# A helical minibinder for a diatom cytochrome b5 domain

A site that mixes aromatic, aliphatic and charged side chains poses a double problem: a binder must cover the nonpolar surface while giving partners to the polar groups it takes out of water. The site studied here belonged to a cytochrome b5 heme-binding domain-containing protein from a diatom (Bacillariophyta). The structures were computed, and the effects on binding, however plausible, are only predictions.

Target sequence: MSRPATTTITLEECDKHASEGDFWVVVETYVLDLSSFLQHHPGRARKIIQKRKELGCDITPNFLNHFGHTVRTFRQACQEFDRTQEPVSFDFQETANNKNAPVVILGKIGSG

Starting binder: SSASSKKAKKLIKEFQEKIEKFKNLLESYYDKAGGNKNLQQMIKGIEFGLFMIDYSMPFREKELEEDIKEIEQLRKEFEELVEKAKSQ

The binder had 88 residues in three helices. Its second helix laid F48, F51, M52 and Y55 across a target surface that included F37, I48, I59 and F63. Its first helix reached target H66 and H69, and its third offered carboxylates to target R44 and K47. A script chose the changes, all of them in the binder, and each mutant was made from and compared with the best design so far, the current lead.

## The central helix and its flanks

The predicted interface of F51M was likely better than that of the starting design. In the second helix, F51 had lain against target I59, N62, F63 and H66, whereas methionine kept only F63. Elsewhere, binder K44 and Y55 gained hydrogen bonds to target T70 and R52, and M42 met target T95, although Q41 lost its bond to target Q93. A flexible side chain may have let the helix settle better than a rigid ring did. This mutant became the current lead.

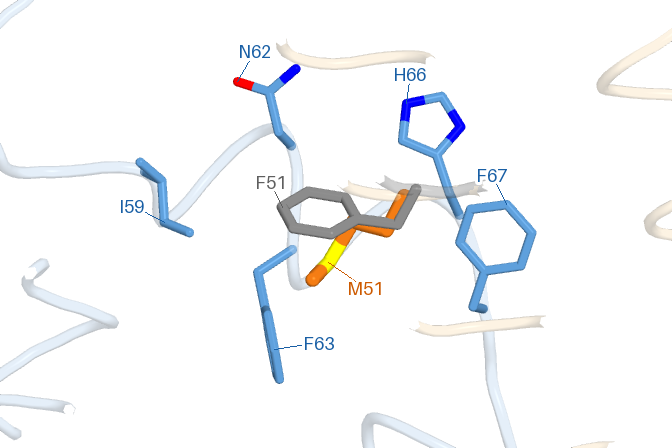
F51M beside target I59, N62, F63, H66 and F67, with the old side chain gray, the new one orange and target residues blue. Here and below, any dashes link polar atoms that lie close in one sampled model; only those that persist from model to model count as bonds in the text.

The mutant combining K44V, E47V, M52F and E70R showed far poorer predicted binding. No reliable bound arrangement emerged. In the lead, binder K44 and E47 had hydrogen-bonded to target T70, M52 had fitted against target L34, F37 and I48, and E70 had paired with target R44. Lost polar groups, added bulk and a reversed charge were all possible causes.

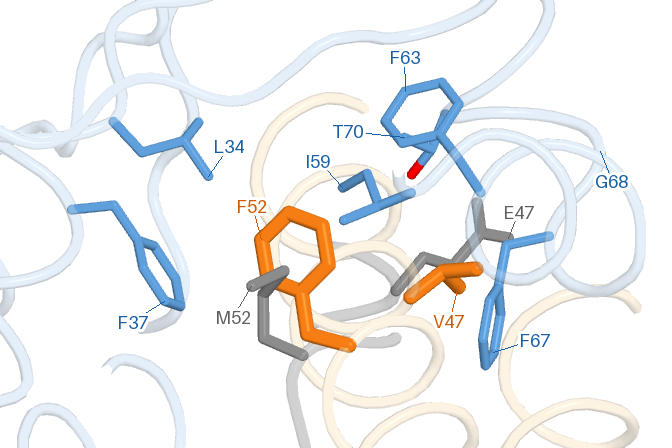
M52F and E47V, laid onto the earlier design's pose, near target L34, F37, F63, F67 and T70.

Following Y30G, the binder was predicted to bind far more weakly. The tyrosine, in the first helix, had rested on target H69, and with glycine the complex could not be placed with confidence. Glycine offers no ring and tends to loosen helices, either of which may have mattered in this particular sequence.

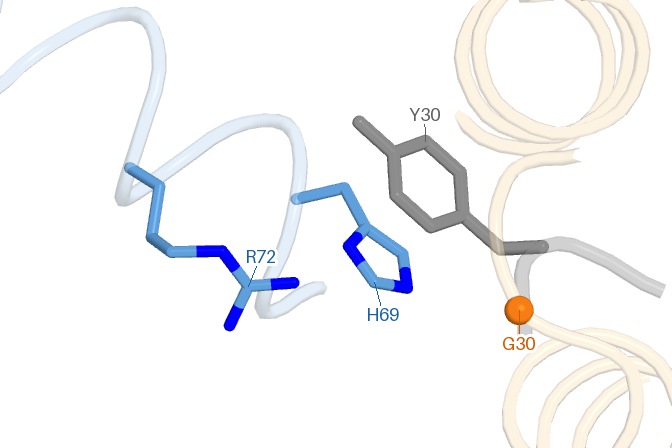
Y30G, laid onto the earlier design's pose, with target H69 and R72.

For E47Q, the modelled interface was likely much worse than that of the current lead. Binder E47 had hydrogen-bonded to the backbone of target H69 and T70 and to the T70 side chain. Glutamine retained only contact with target F67, and the binder shifted. Because the two residues are nearly the same size, the result suggested that this spot needs a carboxylate, a stronger hydrogen-bond acceptor than an amide.

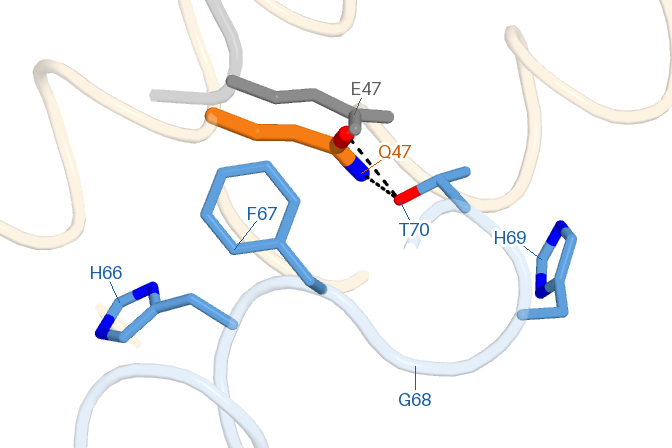
E47Q against the target stretch from H66 to T70.

The L50I, M51E, Y55F and L81K mutant showed much poorer computed binding. It found no dependable position on the target. Binder L50 and L81 had made little or no contact, so suspicion fell on M51E, which put a charge where methionine had met target F63, and on Y55F, which removed the hydroxyl available to bond with the backbone of target R52. Neither was tested alone.

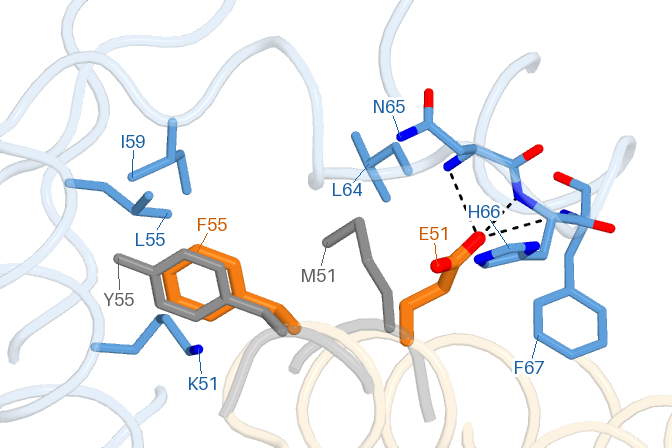
Y55F and M51E among target K51, L55, I59, H66 and F67.

## The edge around target R44 and K47

With I53W, the binder was expected to hold the target far more weakly. Isoleucine, late in the second helix, had leaned on target R44, and the tryptophan mutant gave no trustworthy complex. The large indole may have crowded an arginine that also paired with the binder's third helix.

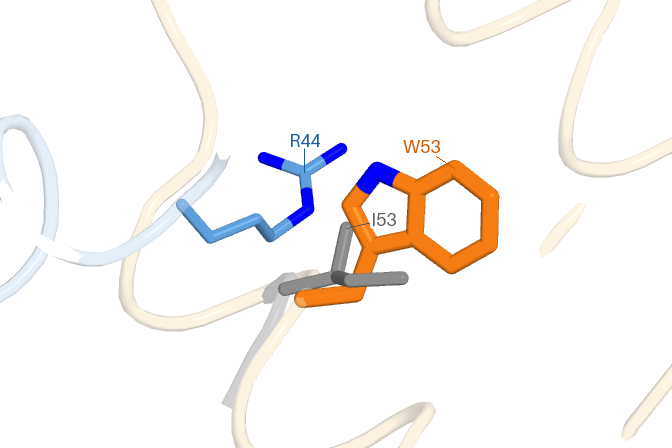
I53W next to target R44.

The predicted interface of I53P was likely far worse than the current lead's. The same contact with target R44 was at stake, and again the binding mode was unresolved. Proline lacks the backbone NH needed for helical hydrogen bonding, so it probably distorted the helix that carried most of the interface.

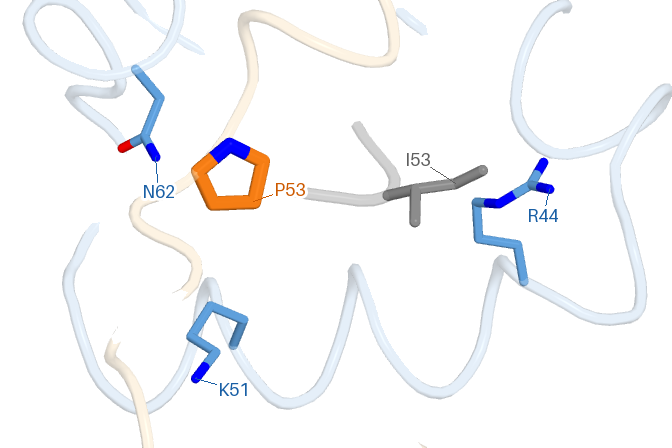
I53P, laid onto the earlier design's pose, with target R44, K51 and N62.

The D67N mutant showed markedly poorer binding in the prediction. Binder D67, in the third helix, had formed a salt bridge with target K47. Asparagine preserved the shape but removed the charge, and no convincing complex remained, which pointed to the ion pair as the important feature.

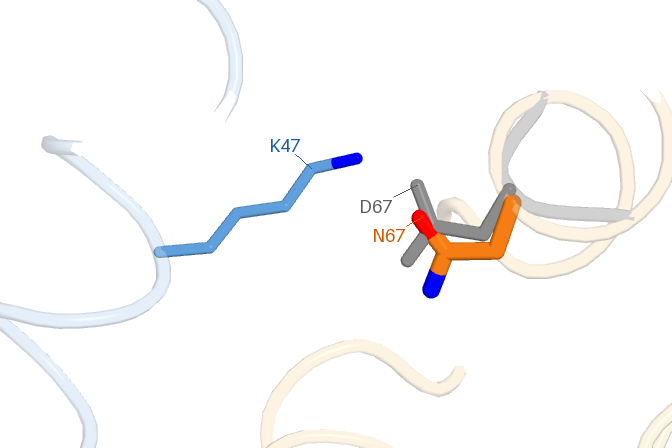
D67N facing target K47.

After D67G, the binder was predicted to bind much more weakly. Glycine removed the side chain that had paired with target K47, and the model could not settle on a placement. Helix flexibility may have contributed, but lost charge was the simplest explanation shared with D67N.

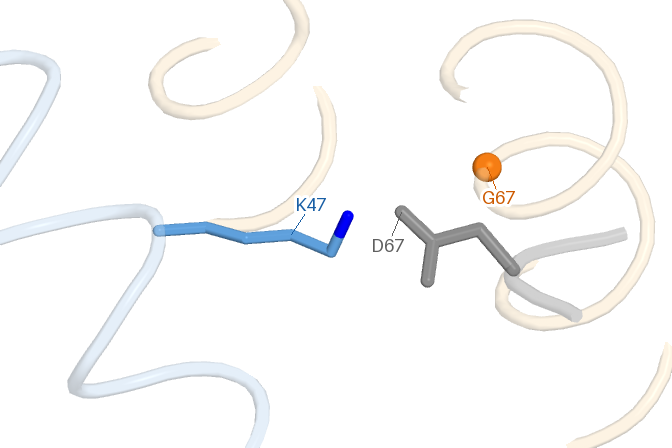
D67G near target K47.

## The surface at target F37 and H41, and neighboring contacts

Together, E27K, G49P, M57I and F59Y gave a predicted interface likely far worse than that of the current lead. Binder position 27 lost its hydrogen bond to target H69. P49 reached target H41 and E94, and in the binder's loop I57 made a backbone hydrogen bond to target K51, which Y59 only grazed. Binder K44, however, lost its hold on target T70 and F92. Proline within the central helix was a plausible cause, though not an isolated one.

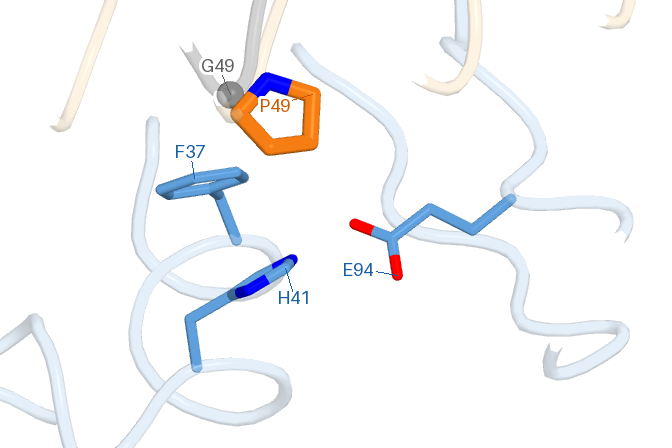
G49P with target F37, H41 and E94.

The G49R mutant showed better predicted binding. Glycine had only brushed target F37 and E94, while arginine lay against F37 and H41. Its long side chain probably filled vacant space along these rings, and it may also have steadied the helix. That apparently outweighed the loss of binder K44's backbone hydrogen bond to target T70. G49R joined F51M in the current lead.

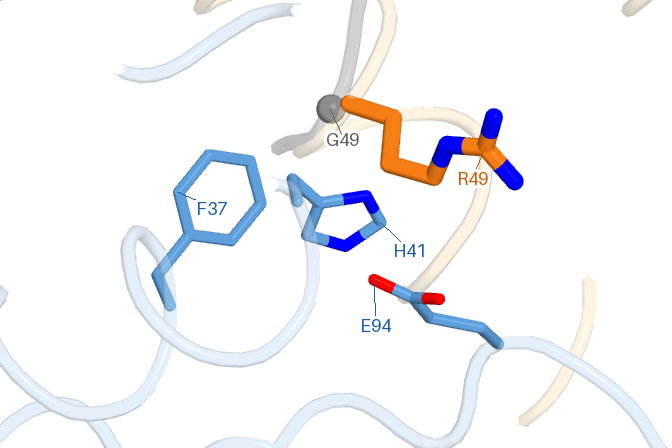
G49R with target F37, H41 and E94.

Following E70D, the binder was predicted to bind about as strongly as before. Glutamate in the third helix had formed a salt bridge with target R44, and aspartate paired with both R44 and K47. Side-chain length seemed to matter little with the charge preserved, and the added pairing brought no evident benefit. The lead retained E70.

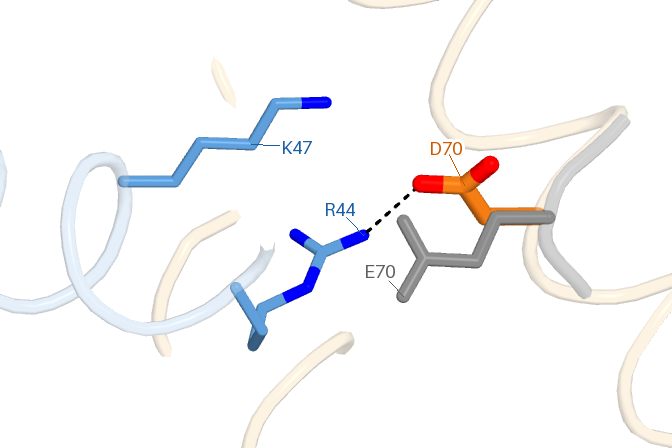
E70D with target R44 and K47.

For Y30F, K44R, D67Y and E70P together, the computed interface was likely much worse than the current lead's. No bound geometry could be assigned reliably. The first two changes were conservative, at binder positions touching target H69 and F92. The others stripped away the carboxylates paired with target R44 and K47 and put proline into the third helix, making them the likelier causes.

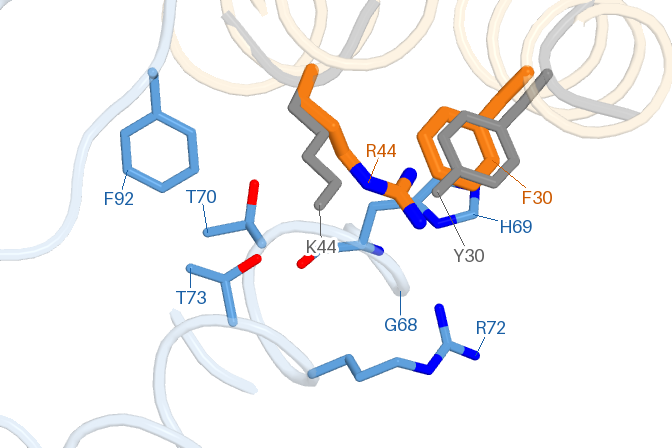
K44R and Y30F, laid onto the earlier design's pose, near target H69, T70, R72, T73 and F92.

The mutant carrying K44R, R49M, D67G and L81Q showed far poorer modelled binding. The binder's new R44 left target F92 for H69, T70 and T73, M49 still covered target F37 and H41, and position 81 stayed clear of the target. Binder G67 could not pair with target R44 or K47, and Y55 lost its bond to target R52. D67G had been damaging alone and might have sufficed here.

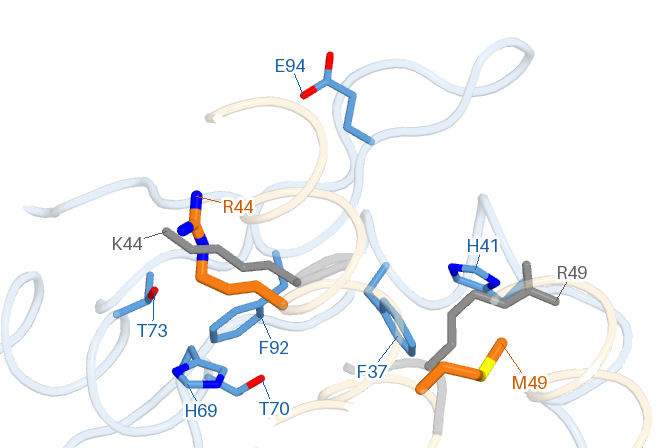
K44R and R49M with target F37, H41, H69, T70, T73 and F92.

## The target's loops and aromatic center

With Y30G, Q41R, M42Q and D54N, the binder was predicted to bind more strongly. Binder Q41 had hydrogen-bonded to the backbone of target D91 and touched Q93; arginine formed a salt bridge with D91, lay against F92 and hydrogen-bonded to Q93. Binder Q42 remained peripheral, N54 kept the contact with target F67, and G30 scarcely reached target H69. The first helix nevertheless gained contacts, through I19 with target F67, L26 with H69 and E27 with R72. These may explain why Y30G, so costly alone, was tolerated here. Q41R was an appealing source of the gain, but no mutant isolated it. All four changes passed into the current lead.

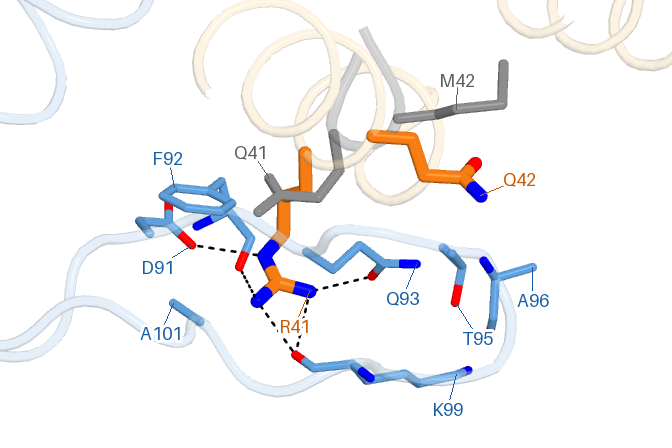
Q41R and M42Q beside target D91, F92, Q93 and T95.

The predicted interface with L26N, E27Q, N38Q and Q42W was likely far worse than that of the current lead. Binder Q38 gained a hydrogen bond to target Q93, and W42 covered Q93 and T95. But the binder moved: positions 26 and 27 let go of target H69 and R72, and I19 and K23 lost contacts along target N65 to F67. New interactions, including binder E20 with target R72, apparently did not compensate for displacing the first helix.

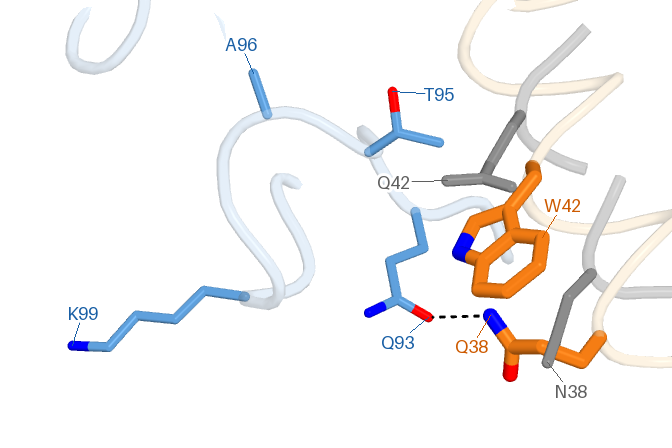
Q42W and N38Q near target Q93, T95, A96 and K99.

The K23P mutant showed much poorer predicted binding. Lysine had hydrogen-bonded to the backbone of target N65 and lain along H66 and F67, whereas proline touched H69 instead. Binder L26 and E27 lost their bonds to target H69 and R72, and M52 left target I48. Despite new contacts elsewhere, proline seemed both to remove an anchor and to disturb the first helix.

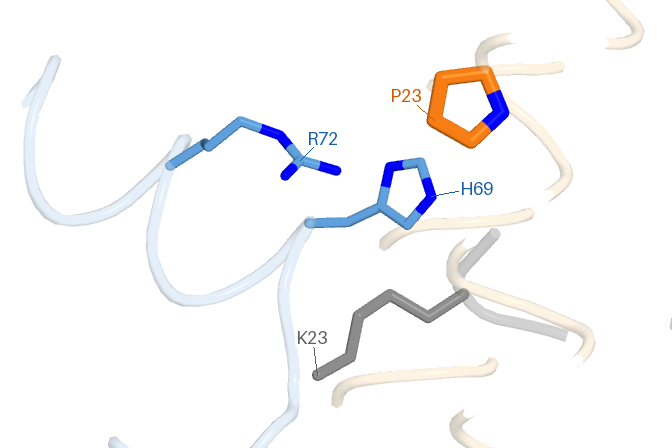
K23P, with the old binder laid onto the new pose, near target H69 and R72.

After F48W, the binder was expected to bind far more weakly. Binder F48 had nestled among target F37, F63, T70, F92 and V103, and with tryptophan no credible complex was obtained. The pocket probably fitted a phenyl ring too closely to accept an indole.

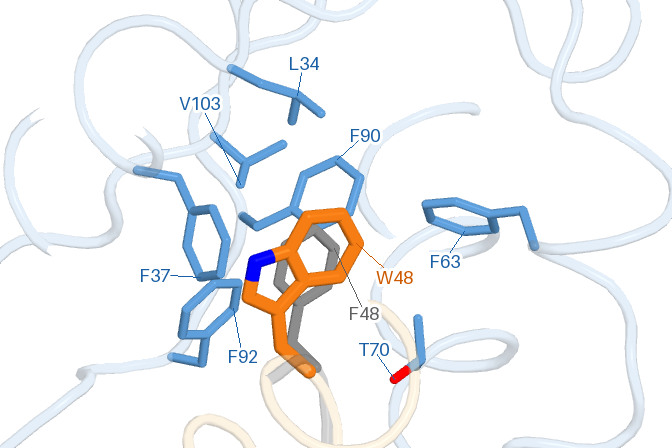
F48W, laid onto the earlier design's pose, among target F37, F63, T70, F92 and V103.

## What this target wants from a binder

The best design carried Y30G, Q41R, M42Q, G49R, F51M and D54N. Its interface was modelled with confidence, and its predicted binding was far better than that of the starting design.

Final binder: SSASSKKAKKLIKEFQEKIEKFKNLLESYGDKAGGNKNLQRQIKGIEFRLMMINYSMPFREKELEEDIKEIEQLRKEFEELVEKAKSQ

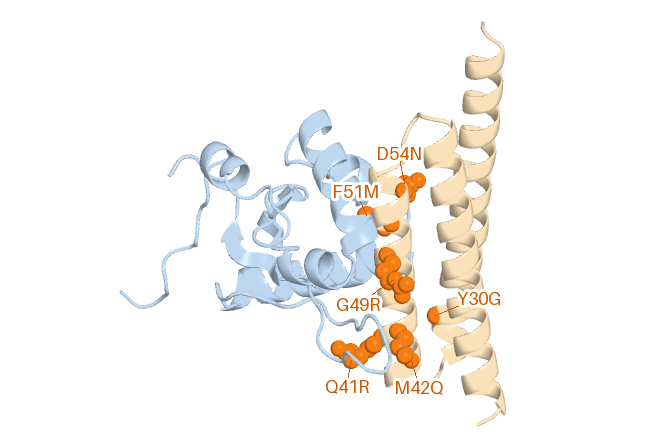
The whole final complex, with the target pale blue, the binder pale orange and side chains that differ from the start as orange spheres.

The predictions favored a central helix with closely fitted nonpolar side chains: phenylalanine at binder position 48 in the aromatic pocket, methionine at 51 against target F63 and F67, and isoleucine at 53 against target R44. Arginine was preferred to glycine at 49, along target F37 and H41. Binder M52 and Y55 completed this surface, although neither was tested alone.

Around that core, the predictions favored carboxylates at binder position 47, for the target backbone from G68 to T70, and at 67, for target R44 and K47. Either glutamate or aspartate served at 70. Binder K23 appeared to anchor the first helix along target N65 to F67. The pairings of binder R41 with target D91 and binder E27 with target R72 belonged to the best design, but their separate worth remained uncertain.

The predictions disfavored neutralizing binder position 47 or 67, placing tryptophan at 48 or 53, and putting proline into the contacting helices. Removing the ring at position 30 was tolerated only in the company of other changes, and added contacts did not by themselves mean better predicted binding.